Biochemist: The target is a DUF2795 domain-containing protein from Burkholderiaceae: MTASGIPGESIDLQIADVLSEVQFPTNKDALVDAAREAGASNEVLAMLDGMPEQDYIDIESVTRLIGGSFSPGLGI

The starting design is a 71-residue minibinder: SPEEEAELLAFKREMLPLFRFLLSASGAAAAAGGESPALEAAAREGSRQFQQFIRENRSLLRRWRRWRRAQ

This is the structural model for those sequences.
Amino acid sequence: MTASGIPGESIDLQIADVLSEVQFPTNKDALVDAAREAGASNEVLAMLDGMPEQDYIDIESVTRLIGGSFSPGLGI
Amino acid sequence: SPEEEAELLAFKREMLPLFRFLLSASGAAAAAGGESPALEAAAREGSRQFQQFIRENRSLLRRWRRWRRAQ
Repeated sequence: MTASGIPGESIDLQIADVLSEVQFPTNKDALVDAAREAGASNEVLAMLDGMPEQDYIDIESVTRLIGGSFSPGLGI
Repeated sequence: SPEEEAELLAFKREMLPLFRFLLSASGAAAAAGGESPALEAAAREGSRQFQQFIRENRSLLRRWRRWRRAQ
């Protein structure tokens, strides 16, 4: 993808961008919606959609869940 | 403009390490099951730094989002 594509950006930058836009407290559906509106890749959307359905009171509550996703033992 | 692009790239270079630290510290704290005060403190500091960066750079974030969406 060229200059208009978000898919060319690293996954961690895409997630950082989404989490910088979202107002907390939030939930999974709002995170997915924000990512979709930001043009995030399908890989990012799938990662967010796979999060537990619960309230996320701050950014740390989200990063605690997805922090393990960048471990070598997890595939995305 | 080349100057605006360079400014936005420099902004990305500052944000990404802050987020990567937050992500790493948060993941480690979660892996410890909340039983490590040092890891919890690192995750909290990472969160504080990232959120402070966002608040201090709201104008740049809005410009970047507008530029990206216009592409």

Where do they meet?

Structural biologist: The binder's two helices lie against the target's helical stretches around D12–E21 and I59–G68. These offer hydrophobic side chains, including L13, I15, L19, I59 and I66, alongside charged D12, D17, E21, E60 and R64. Every structure and outcome here is computed by a prediction model, not measured.

Biochemist: In the first round, would F19W+E40K bind less well than the starting design?

Structural biologist: Yes, it is predicted to bind less well. Binder F19 rests against target D12, I15, A16, L19 and T63. Tryptophan keeps these, reaches I66 and hydrogen-bonds to D12's backbone. However, lysine at 40 forfeits the salt bridge to target R64, and binder F50 loses target A16. Either the charge reversal or the larger ring could be responsible.

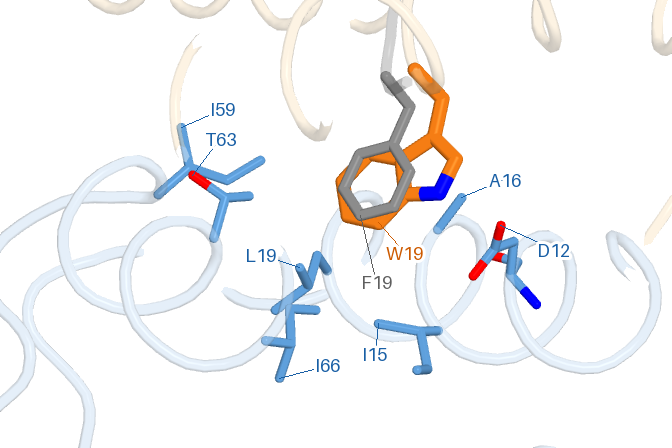
F19W near target D12, I15, A16, L19 and T63, with the old side chain gray, the new one orange and target residues blue. The close-ups each come from a single predicted structure, whose polar contacts are dashed; some don't hold up in repeat predictions, and the text doesn't count them.

Biochemist: After K12Q+A38E, does binding go down?

Structural biologist: No, predicted binding goes up, and this becomes the working design. Glutamine at 12 gives up a salt bridge to target E9 but stays against L13. Binder position 38 has no lasting contact either way. Binder R69 gains a salt bridge to target D17, which may help, though neither mutation can be credited alone.

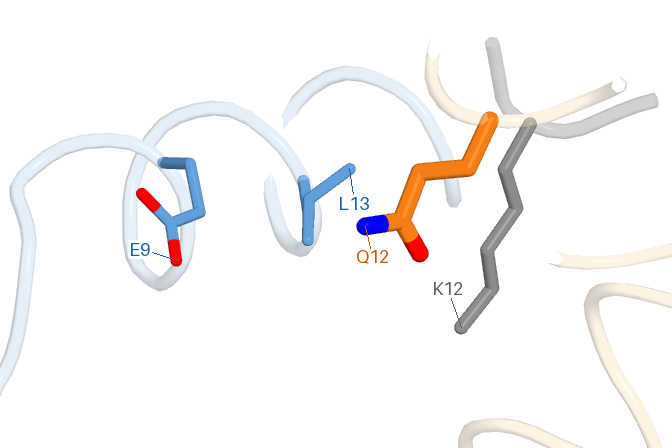
K12Q beside target E9 and L13.

Biochemist: Is E40N+S47A an improvement over the working design?

Structural biologist: No, it is predicted to be on par, so we don't keep it. Asparagine at 40 replaces the salt bridge to target R64 with a hydrogen bond, and alanine at 47 touches target E60 as serine does. Both contacts survive in some form, which may explain the tie.

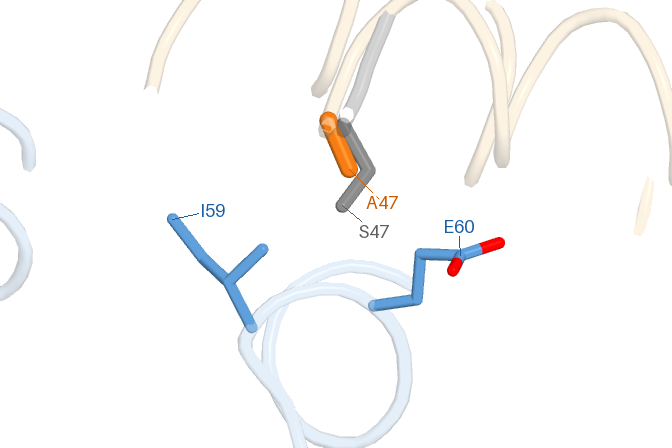
S47A beside target I59 and E60.

Biochemist: Can L16A+A25P+Q51L be regarded as beneficial?

Structural biologist: No, the model finds it highly detrimental. Binder L16 covers target D12 and L13, whereas alanine meets only E9. Leucine at 51 retains glutamine's contact with target I59. Position 25 makes no stable contact, but proline lacks the backbone NH a helix needs. The binder shifts, and its L22 leaves target I59 and T63. Lost packing and a distorted helix are both plausible causes.

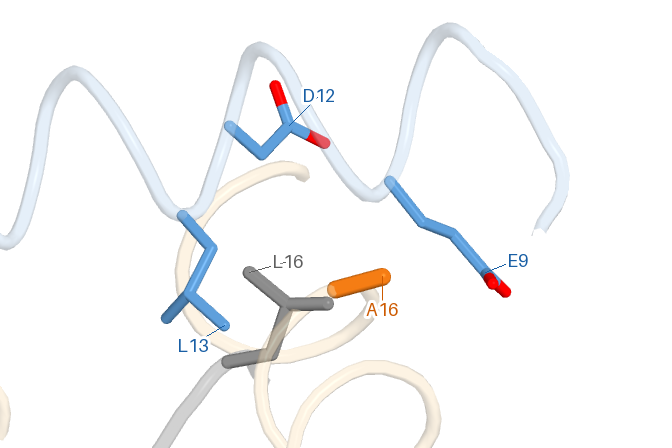
L16A with target E9, D12 and L13.

Biochemist: Before I order L16V+A25G, does it hurt binding?

Structural biologist: Yes, predicted binding suffers. The shorter valine loses target D12 and only grazes L13, suggesting that leucine's reach matters. Glycine at 25 stays clear of the target but could loosen the helix.

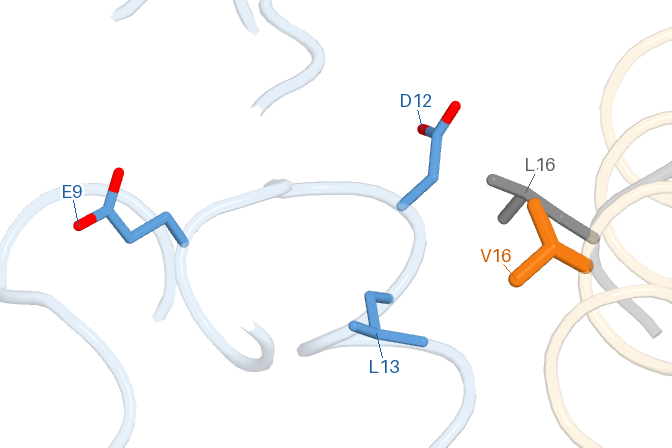
L16V with target E9, D12 and L13.

Biochemist: Does S24F+E40D leave binding unchanged?

Structural biologist: Yes, essentially unchanged in the prediction, and we don't adopt it. Neither serine nor phenylalanine at 24 settles against the target, while aspartate at 40 preserves the salt bridge to target R64. A shorter acid apparently serves there.

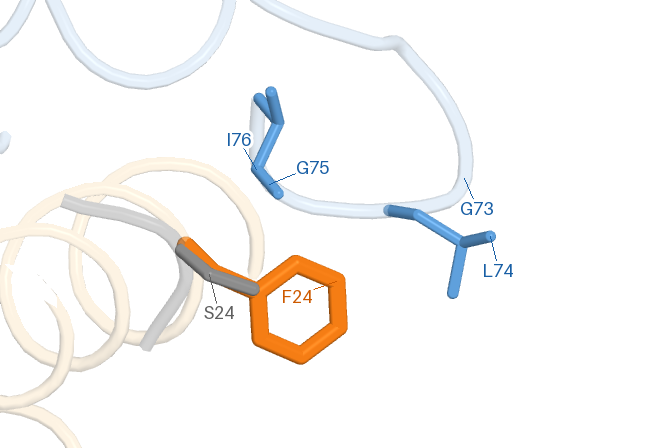
S24F with target G73, L74, G75 and I76.

Biochemist: Would L23F+A25L bind less well than the working design?

Structural biologist: Yes, it is expected to bind far less well. Binder L23 sits against target T63, I66 and G67. Phenylalanine keeps those and adds I15, while position 25 remains out of contact. Yet binder L22 loses target I59, and binder S26 and A30 lose R64. Perhaps the ring props the helix away from the surface.

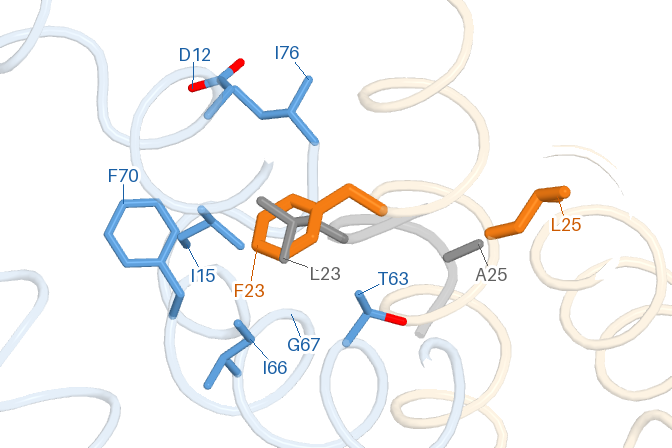
L23F+A25L with target I15, T63, I66 and G67.

Biochemist: With S1G+R20Q, does binding drop?

Structural biologist: No, computed binding rises, and both mutations enter the working design. Position 1 has no regular contact before or after. Glutamine at 20 stays against target D12, with a hydrogen bond replacing arginine's salt bridge. These contacts don't explain the gain.

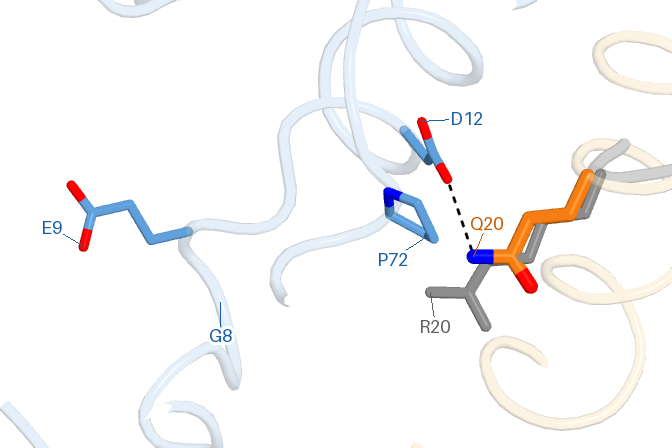
R20Q near target G8, E9, D12 and P72.

Biochemist: Does L23W+E40S+L61P improve on that?

Structural biologist: No, it is a large predicted step backward. Tryptophan at 23 reaches target D12 and I15 but abandons T63. Serine at 40 loses the R64 salt bridge. Proline at 61 contacts target E21 instead of S20 and may kink the second helix. Any of these could contribute.

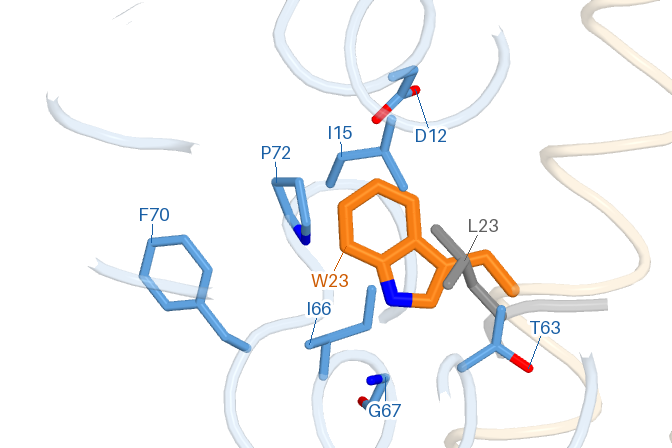
L23W with target D12, I15, T63, I66 and G67.

Biochemist: Is L16F+R68V beneficial for engaging the target?

Structural biologist: No, it is predicted to be detrimental. Phenylalanine at 16 retains target D12 and L13, but valine at 68 exchanges a salt bridge to target D17 for contact with P7. The missing charge pair is the more visible cost, although the ring may also fit less well than leucine.

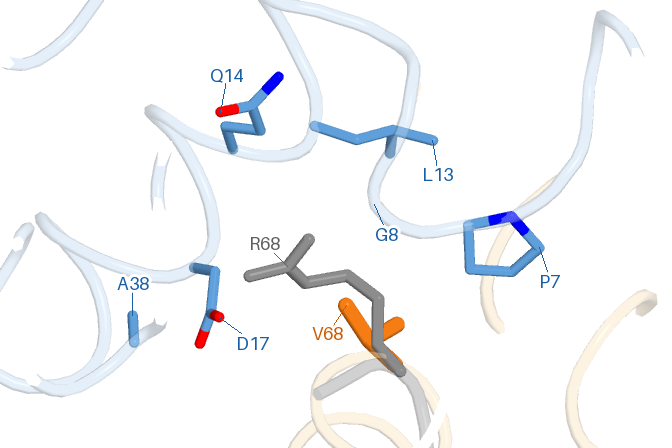
R68V with target P7, L13, Q14 and D17.

Biochemist: If I put S26L+R69H on the order sheet, does binding suffer?

Structural biologist: Yes, badly, according to the model. Binder S26 hydrogen-bonds to target T63 while touching R64. Leucine touches both but cannot make that bond, and binder L22, L23 and A30 lose target I59, G67 and R64, respectively. Histidine at 69 trades the target D17 salt bridge for a hydrogen bond. The losses around 26 suggest crowding there.

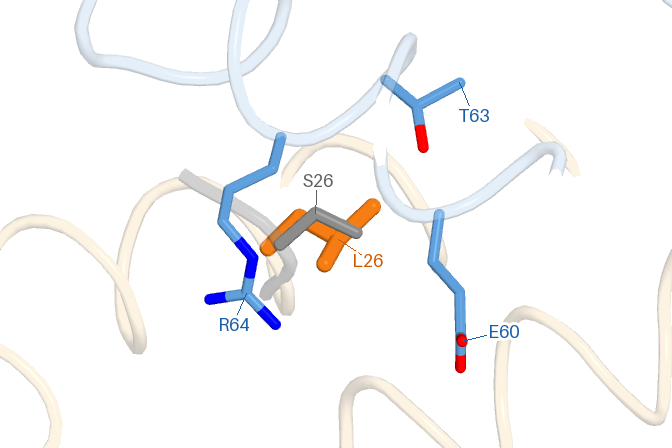
S26L beside target E60, T63 and R64.

Biochemist: Does binding stay the same with Q20R+S24A+A70Q?

Structural biologist: Yes, predicted binding is about the same, so the working design stands. Arginine at 20 restores the salt bridge to target D12 in place of glutamine's hydrogen bond, and positions 24 and 70 stay off the interface. D12 seems to accept either partner.

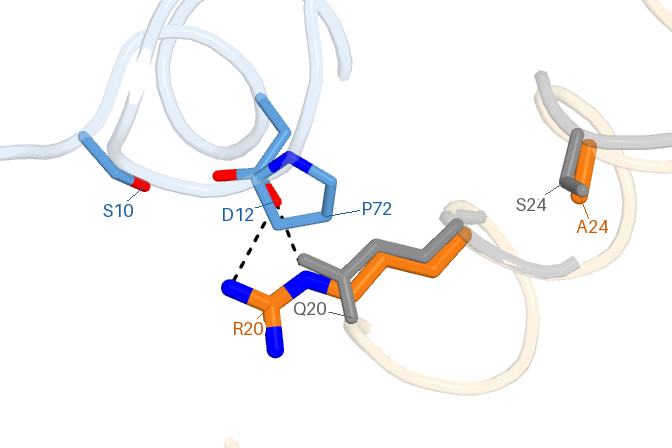
Q20R+S24A with target S10, D12 and P72.

Biochemist: Would Q20R+F21E+S47A bind less well?

Structural biologist: No, about as well in the model, and it isn't carried forward. Arginine again pairs with target D12, and position 21 has no persistent contact. Alanine at 47 settles against target E60, which serine only brushes in this working design, but no net gain follows.

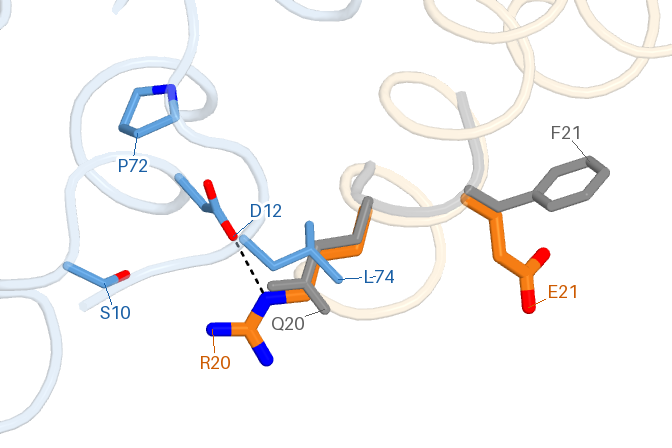
Q20R+F21E with target S10, D12, P72 and L74.

Biochemist: After L23Q+S26Y, does binding go down?

Structural biologist: Yes, predicted binding falls steeply. Polar glutamine at 23 loses target T63 and I66, keeping only G67. Tyrosine at 26 reaches target E60 but gives up the T63 hydrogen bond, and binder A30 loses target R64. Lost hydrophobic packing and excess bulk probably both contribute.

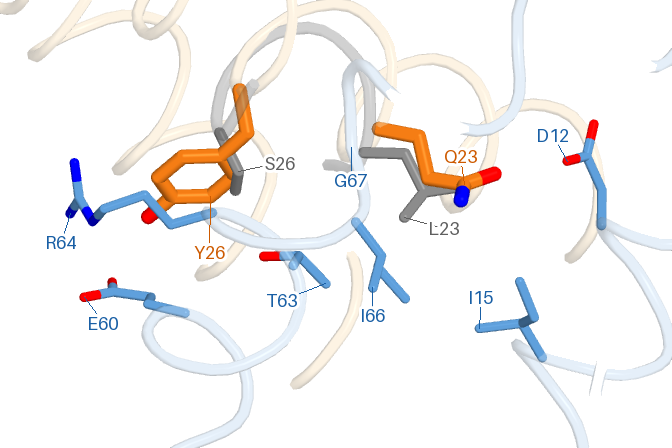
L23Q+S26Y with target E60, T63, R64, I66 and G67.

Biochemist: Is P17R+Q20R+S47A an improvement?

Structural biologist: Yes, a predicted improvement, and it becomes the working design. Arginine at 20 pairs with target D12, alanine at 47 meets target E60, and binder F19 regains target T63. Q20R+S47A only tied when combined with F21E, so P17R may be helping, or F21E may have masked a gain. Binder position 17 makes no sustained contact, but removing proline could steady the first helix.

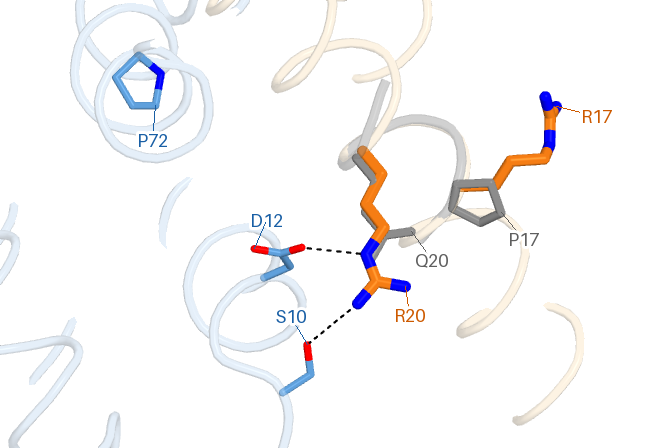
Q20R+P17R with target S10, D12 and P72.

Biochemist: Can R44E+R69I be considered beneficial?

Structural biologist: No, it is computed to be inconsequential, and we leave it out. Position 44 only skims target E60 with either charge. Binder R69 now just grazes target E37, so isoleucine, which makes no lasting contact, probably has little to lose.

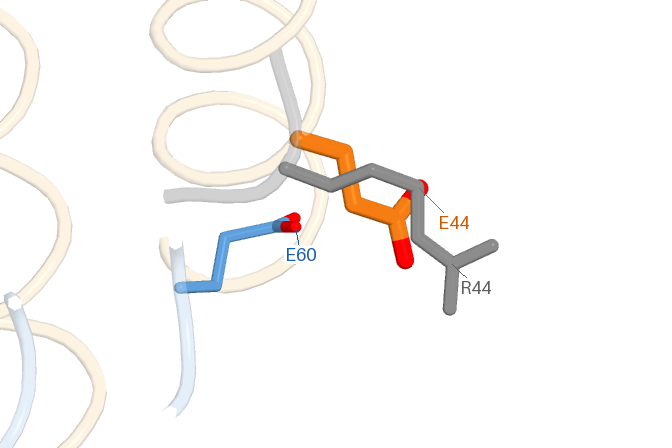
R44E beside target E60.

Biochemist: Before I order L61K+R69L, does it hurt?

Structural biologist: No, the prediction is essentially neutral, so the working design stays. Where binder L61 only brushes target S20, lysine hydrogen-bonds to it and forms salt bridges with D17 and E21. But binder R65 loses its S20 hydrogen bond and E21 contacts, so lysine seems to take over an existing job. Position 69 remains marginal.

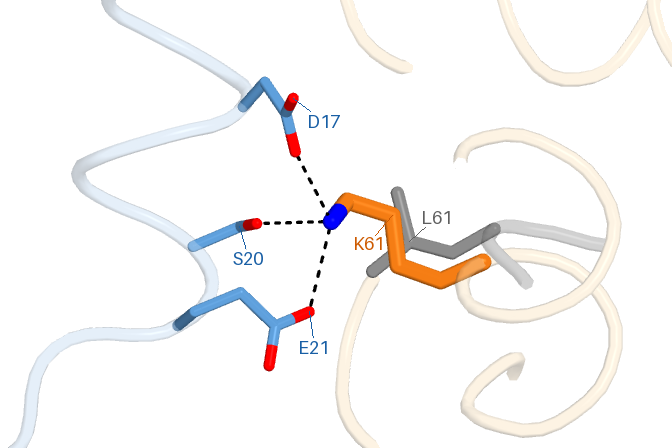
L61K with target D17, S20 and E21.

Biochemist: Which design comes out best overall?

Structural biologist: The one carrying S1G+K12Q+P17R+A38E+S47A, with position 20 back at arginine. It is predicted to bind far better than the start, with a confidently modelled interface: GPEEEAELLAFQREMLRLFRFLLSASGAAAAAGGESPELEAAAREGARQFQQFIRENRSLLRRWRRWRRAQ

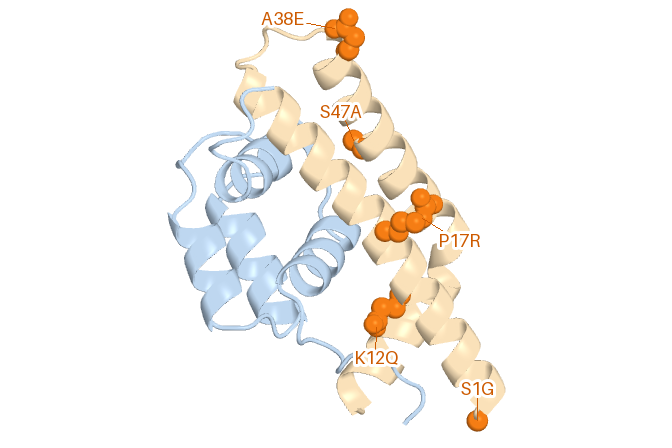
The final complex, with the target pale blue, the binder pale orange and side chains that differ from the start as orange spheres.

Biochemist: So what does this target want from a binder?

Structural biologist: The predictions favor a closely fitting hydrophobic core: binder L16 against target D12 and L13, F19 over I15, A16 and L19, L22 and F50 against I59, and L23 against T63 and I66. Binder 26 appears to need a small side chain, with serine hydrogen-bonding to target T63.

Around that core, they favor arginine or glutamine at binder 20 for target D12, an acid or asparagine at 40 for target R64, and basic side chains such as binder R65 and R68 for target D17 and E21. Another positive charge there brings no predicted gain.

They disfavor shortening L16, making L23 aromatic or polar, enlarging S26, and introducing proline into either helix. Since mutations come in combinations, these individual preferences are inferences. A larger side chain that reaches more of the target can still leave predicted binding weaker, especially when its neighbors lose their hold.